User: How does a small protein grip a site made of exposed strand edges, with hydrophobic side chains between them and arginines around the rim? The target is immunity protein 50 of a polymorphic toxin system from Kitasatospora.

Target sequence: MTPVWADLLRNPEKISALYGDVRGIDRLTLRSVNLDRRGPTVTLRLSTNRLPDHPPVDWVEFGCDTVEFHLQFLDVADLSMTGHGLPEDTSLQVIEQENSRVKVEAHGDSTRLAFSCHRSVTIGRLSAWNSRAADGEPTHRYLSPLDRRLHAAPPETWKKNYYGRI

Starting 85-residue minibinder: GVESVDIEAGQIFVAKLNKDTGTMSVAIAYKGEVKIATLGKPLTEEERQELIKALEEAREEAKDDPEAVKIFSQAIEEVKKLEVQ

The two are predicted to dock like this:
Amino acid sequence: MTPVWADLLRNPEKISALYGDVRGIDRLTLRSVNLDRRGPTVTLRLSTNRLPDHPPVDWVEFGCDTVEFHLQFLDVADLSMTGHGLPEDTSLQVIEQENSRVKVEAHGDSTRLAFSCHRSVTIGRLSAWNSRAADGEPTHRYLSPLDRRLHAAPPETWKKNYYGRI
Amino acid sequence: GVESVDIEAGQIFVAKLNKDTGTMSVAIAYKGEVKIATLGKPLTEEERQELIKALEEAREEAKDDPEAVKIFSQAIEEVKKLEVQ
Repeated sequence: MTPVWADLLRNPEKISALYGDVRGIDRLTLRSVNLDRRGPTVTLRLSTNRLPDHPPVDWVEFGCDTVEFHLQFLDVADLSMTGHGLPEDTSLQVIEQENSRVKVEAHGDSTRLAFSCHRSVTIGRLSAWNSRAADGEPTHRYLSPLDRRLHAAPPETWKKNYYGRI
Repeated sequence: GVESVDIEAGQIFVAKLNKDTGTMSVAIAYKGEVKIATLGKPLTEEERQELIKALEEAREEAKDDPEAVKIFSQAIEEVKKLEVQ
């Protein structure tokens, strides 16, 4: 069987509690990318409109219809990416390689992303929001209270000191 | 050097990473402003040419979007001005 990104999760417990079959989450919107040389790592912020099978009560009460999470990929090599249309629906494919590595590819109408990485993928920052809410920034309902305290706002694209800190 | 970069909605972007050198080259444009970041060591001439090629390919793929074409062309010119090793 061809692996999907969900098969690579080293910490699947929280997303598996939401979805009976995490492998069935196949329609993804790529919302942002973080590139970090200290790994190197790639972190994808992704969302899905597939409703959880087992949503938390507050997600139901607030009418949440969109689930967001981060996938972090480690020991990244051979990264190439281009695009101009985020947020954008993408297909995310993984291809097994030798030495416990995978090739990851994401394709959308404008976005092409490819890299190799270690086969162990970390998921985090699970939250949901209501896409039908009034205009403005949606309120994220984080799955864990710790994430709620730590992630009050999206990061800026250009961190104030991104040219000077090593 | 810069340690990390976020790429967000509304941005035009090209990024390339060479693990062997520890260099990650990123070009991002937003609202007509172009920024180029090199994560790690300054680029070699070879790496600069690779980034230019990636930007040219992105420009061709975006040819139906005149603003994207303009921005990618501006990014290519900025990469040509970079100091290289």

Model: Strand edges offer backbone hydrogen bonds, and the starting binder pairs its first strand with target V33 and L35, and its second with target L79 and M81. Each round changes the best binder so far, called the reference. All structures and binding effects here are computed, not measured.

User: Binder E8, in a loop, forms a salt bridge with target R45. What does E8P do to predicted binding?

Model: Decline. Proline only grazes target L86 and Y162. Losing the charge pair probably matters, and the ring may also constrain the loop.

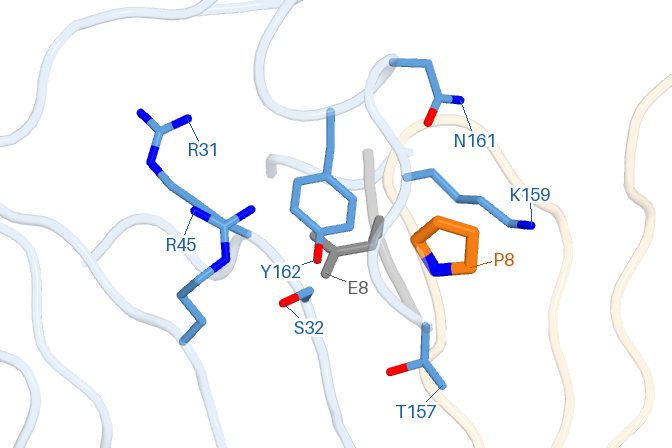
E8P near target S32, R45 and Y162, with the old side chain gray, the new one orange and target residues blue. In every panel, a dashed line is a polar contact in that particular model; the text follows the consensus of the predictions, so the two can differ.

User: Binder loop residue E3 bonds to the backbone of target R37 and forms a salt bridge with R38, while Y30, in the third strand, has no steady target contact. Do E3D and Y30K leave predicted affinity intact?

Model: It actually increases, and both changes enter the reference. D3 keeps the backbone bond and now pairs its charge with both R37 and R38, while K30 stays off the interface. Binder A62 and F72 also come to rest against target H84. The shorter acid may fit the arginines better, but neither change is tested alone.

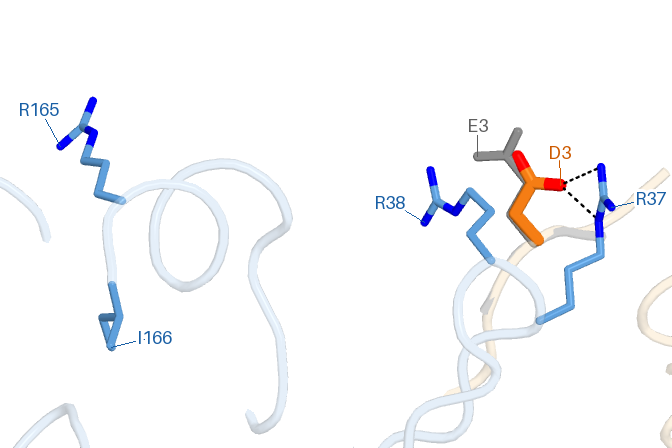
E3D beside target R37 and R38.

User: Binder V5, in the first strand, pairs with and packs against target L35. V14, in the second, lies against target T82. Determine whether predicted binding rises after V5N and V14L.

Model: No, it falls sharply, and the complex cannot be modelled with confidence. Both changes remove a beta-branched residue, a type that favors strands, so either could unsettle the pairing.

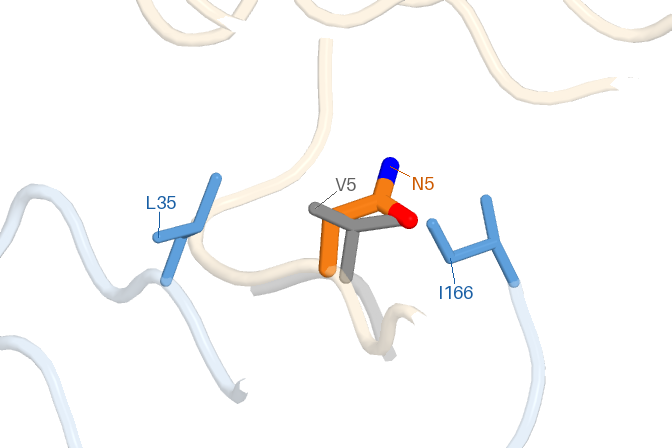
V5N beside target L35 and I166.

User: In this reference, binder E8 only brushes target S32, R45 and L86, and A68, in the second helix, rests on target H84. What is the prediction for E8L with A68N?

Model: Decline. L8 makes only glancing contacts. N68 hydrogen-bonds to H84, but binder A62 loses its contact there. Removing the acid near R45 may again be costly, though A68N could share the blame.

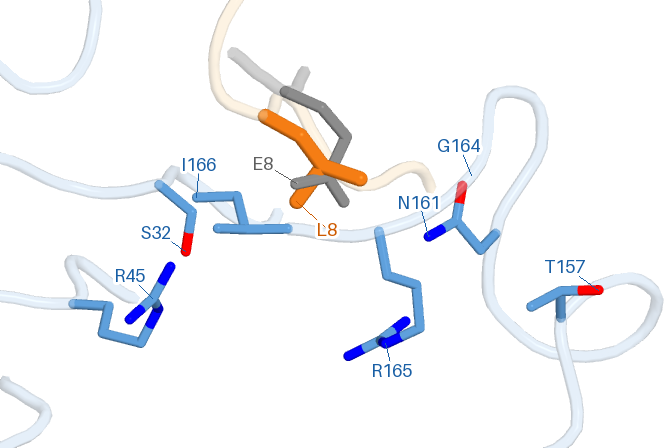
E8L near target S32, R45 and G164.

User: Binder S4, in the first strand, sits against target D36. Does modelled affinity survive S4Y intact?

Model: No, it drops. Tyrosine keeps D36 and reaches target W158, but binder I7 loses its packing on target V33, and binder A68 and F72 leave H84. The bulky ring may gain its contact by shifting the whole binder.

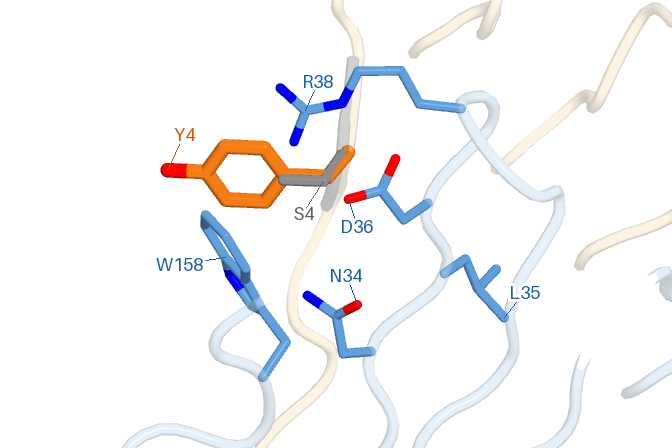
S4Y near target D36 and W158.

User: Starting again from serine against target D36, does predicted binding rise after S4P?

Model: No, it falls a long way. Proline still touches D36, but neighboring binder D3 loses its backbone bond and salt bridge to target R37. The rigid ring likely distorts the start of the strand, so this position seems to suit a small, unconstrained residue.

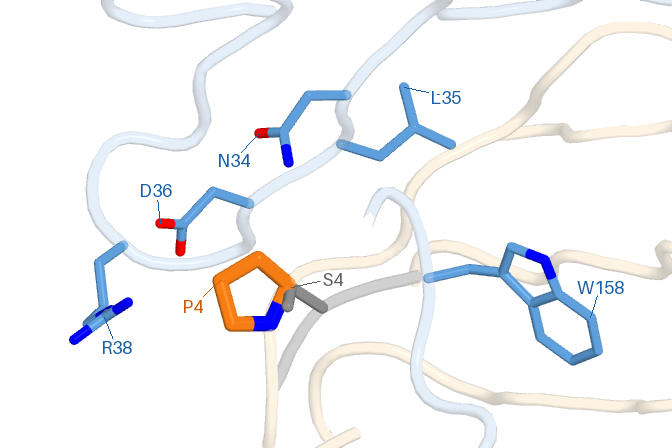
S4P near target D36 and R38.

User: Binder F13, in the second strand, lies across target M81, T82, G83 and L86, and bonds to the G83 backbone. Describe the predicted consequence of F13R.

Model: Decline, and a large one. No reliable binding arrangement emerges. The phenyl ring covers a largely nonpolar patch, where arginine would presumably bury a charge without a partner.

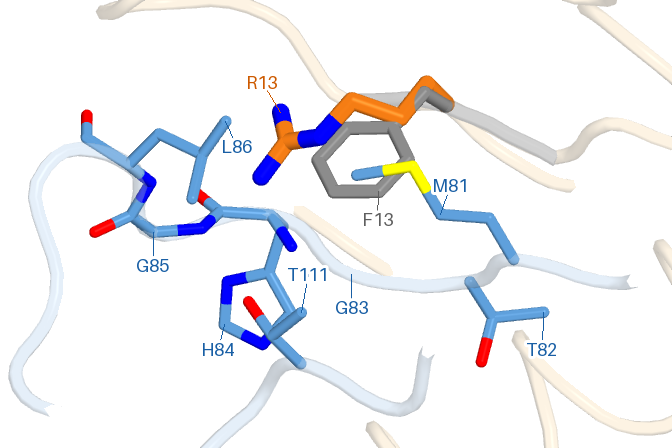
F13R among target M81, T82, G83 and L86.

User: Binder I7 pairs with target V33 and packs against V33, L35 and M81. Binder M24, in the third strand, touches target L35 and L79. Is predicted affinity preserved with I7L and M24L?

Model: No, it drops steeply. L7 keeps the same partners, but L24 no longer reaches L79, while binder A15 loses its packing on M81 and binder L39 on L35. Side-chain shape appears to matter in this hydrophobic cluster, though the two effects cannot be separated.

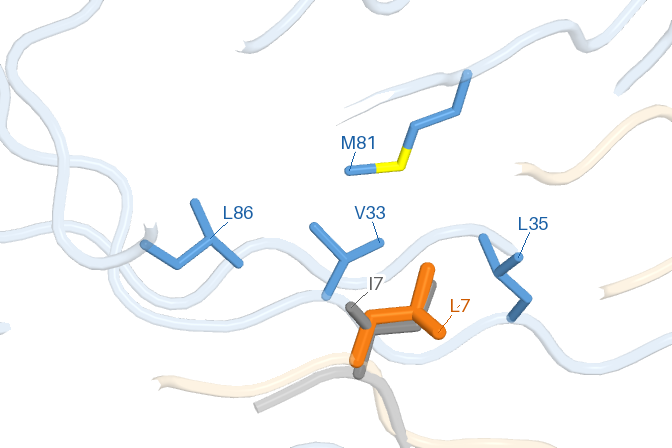
I7L among target V33, L35 and M81.

User: Binder I7 sits in that same cluster, and loop residue D65 just grazes target H84. Does computed binding rise after I7S and D65L?

Model: No, it falls heavily, leaving no dependable model of the complex. Serine probably leaves a gap against target V33, L35 and M81, although D65L may contribute.

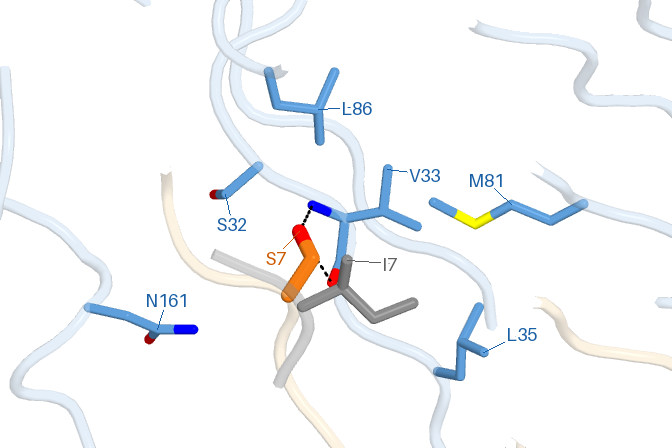
I7S near target V33, L35 and M81.

User: Binder E8 lightly touches target S32, R45 and L86. What is predicted for E8R?

Model: Decline, by a wide margin. Arginine bonds to the backbone of target P155, while binder I7 loses its packing on V33 and binder A68 leaves H84. A positive charge may be repelled by R45, which fits the poorer results whenever this acid is replaced.

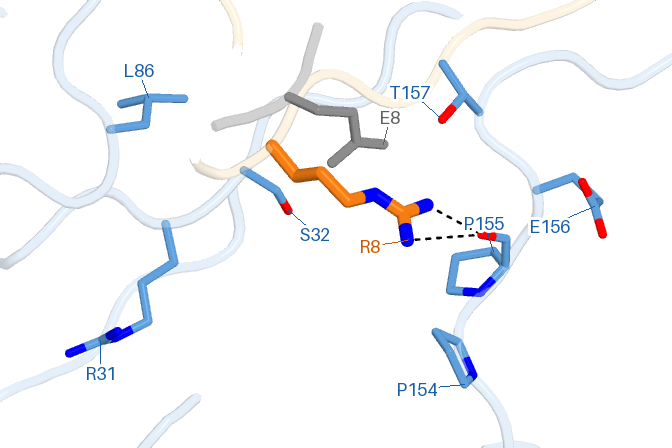
E8R near target R31, S32 and P155.

User: Binder A58, in the first helix, rests against target T82. Does A58H leave predicted affinity intact?

Model: No, it drops substantially. Histidine adds a hydrogen bond to T82, but binder A62 and A68 both lose H84. The larger side chain plausibly props the helices away from the target.

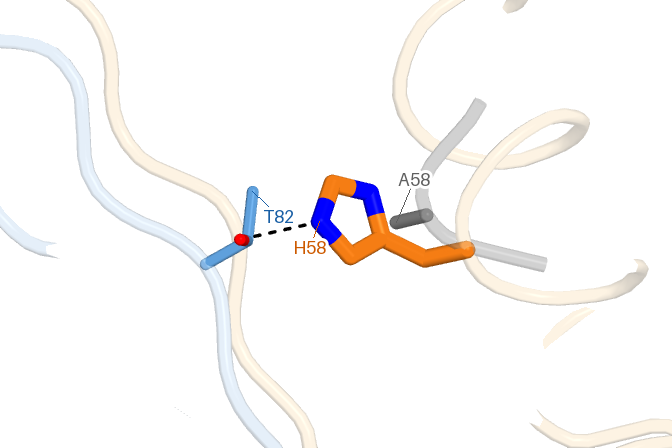
A58H beside target T82.

User: Binder F72, in the second helix, leans on target H84. Determine whether modelled binding rises after F72L.

Model: No, it falls. Leucine has no lasting target contact. The binder's first helix also loses contacts, from A58 to T82, E61 to R112 and A62 to H84, suggesting that the aromatic ring helps position both helices.

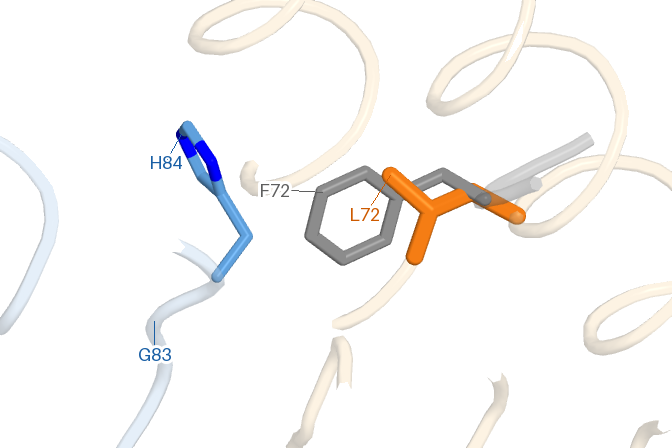
F72L near target G83 and H84.

User: Binder L17, in the second strand, packs against target A77 and L79 and pairs with the L79 backbone. What is the prediction for L17Q?

Model: Improvement, and a large one, so Q17 joins the reference. Glutamine keeps that packing and pairing, and adds hydrogen bonds to the backbone of target V76, D78 and L79. Its amide likely satisfies exposed backbone groups that leucine can only cover, outweighing some packing lost at binder V5, V14 and L39.

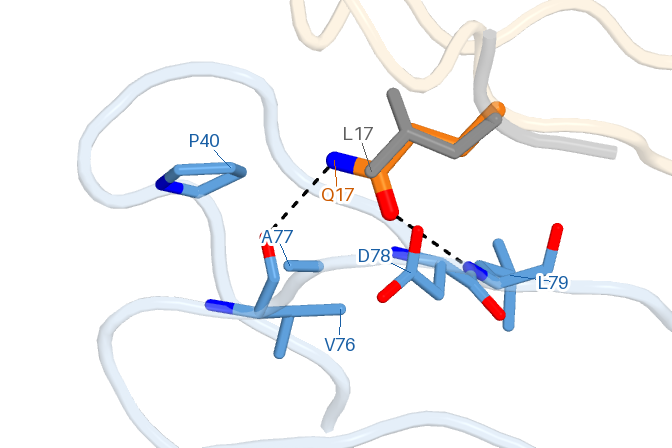
L17Q beside target V76, A77, D78 and L79.

User: Binder loop residue L39 now touches target L35. Does predicted affinity hold with L39Y?

Model: No, it drops. Tyrosine lies against target R37 instead. Some contacts appear elsewhere, but binder D3 loses its salt bridge to R38, and binder Q17 its bond to V76. The larger ring may disturb both neighboring regions.

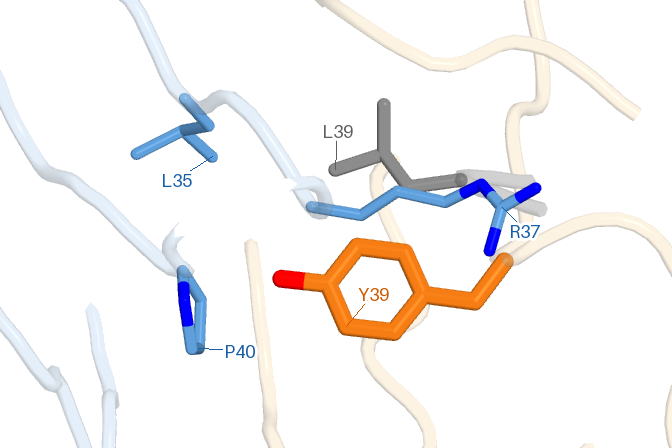
L39Y near target L35, R37 and P40.

User: Binder I12, in the loop before the second strand, packs against target H84. Does predicted binding rise after I12P?

Model: Yes, it rises, and P12 is carried forward. Proline keeps the H84 contact, binder G10 regains a backbone bond to target L86, and binder D65 hydrogen-bonds to H84, though I7 loses touch with M81. Proline may hold this loop in a shape that suits the target.

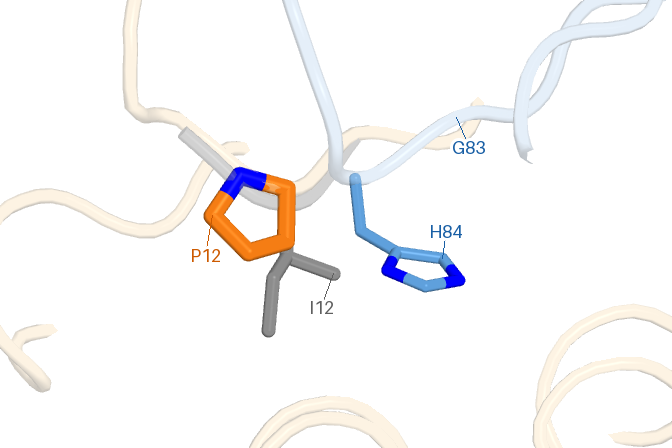
I12P beside target G83 and H84.

User: Binder D3 forms salt bridges with target R37 and R38, and E61, in the first helix, forms one with target R112. What is the predicted effect of D3P with E61I?

Model: None, or nearly so, and the reference stays. P3 keeps the backbone bond to R37, I61 merely brushes R112 and its neighbors, and binder D65 loses its hydrogen bond to H84. The salt bridges vanish at little apparent cost, so they may be worth little at the exposed rim, or the changes may offset each other.

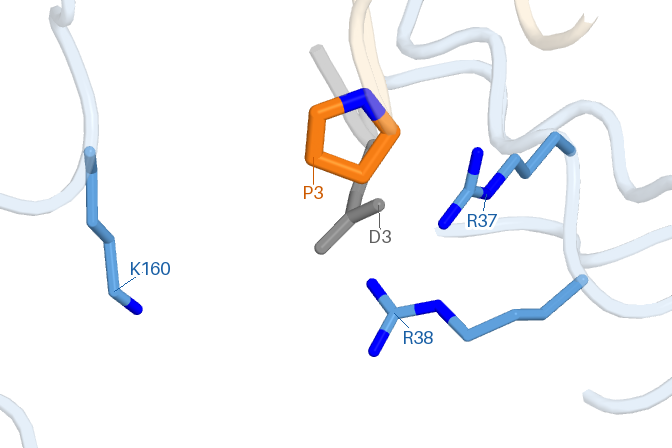
D3P beside target R37 and R38.

User: Which design is best overall, and what does this target want?

Model: The best carries E3D, Y30K, L17Q and I12P, and is predicted to bind far better than the start, with a confidently modelled interface.

Final sequence: GVDSVDIEAGQPFVAKQNKDTGTMSVAIAKKGEVKIATLGKPLTEEERQELIKALEEAREEAKDDPEAVKIFSQAIEEVKKLEVQ

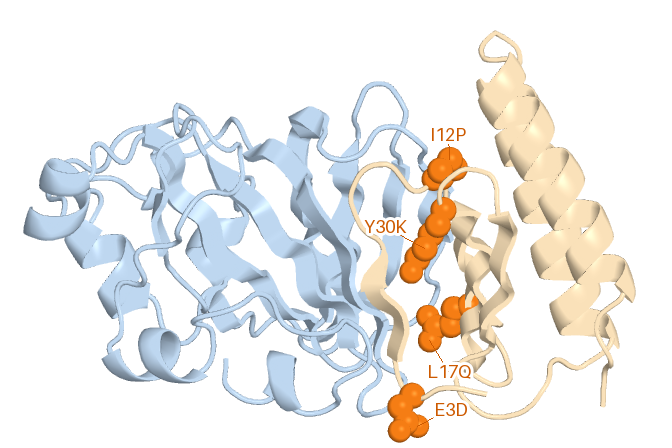
The final complex, with the target pale blue, the binder pale orange and side chains that differ from the start as orange spheres.

The predictions favor backbone pairing along both target edges, through binder V5 and I7 on one side and F13, A15 and Q17 on the other. They favor an aromatic ring at binder position 13 over target M81 and L86, glutamine at 17 facing the V76 to L79 backbone, and proline at 12 beside H84. Small residues suit binder positions 4 and 58, an acid suits 8, phenylalanine suits 72, and leucine does better than tyrosine at 39. V5, I7, V14 and M24 look worth keeping, though they are only changed in pairs, while the acids at 3 and 61 seem more negotiable.

The predictions argue against positive charge at 8 or 13, proline at 4 or 8, and bulky side chains that gain a local contact while displacing others.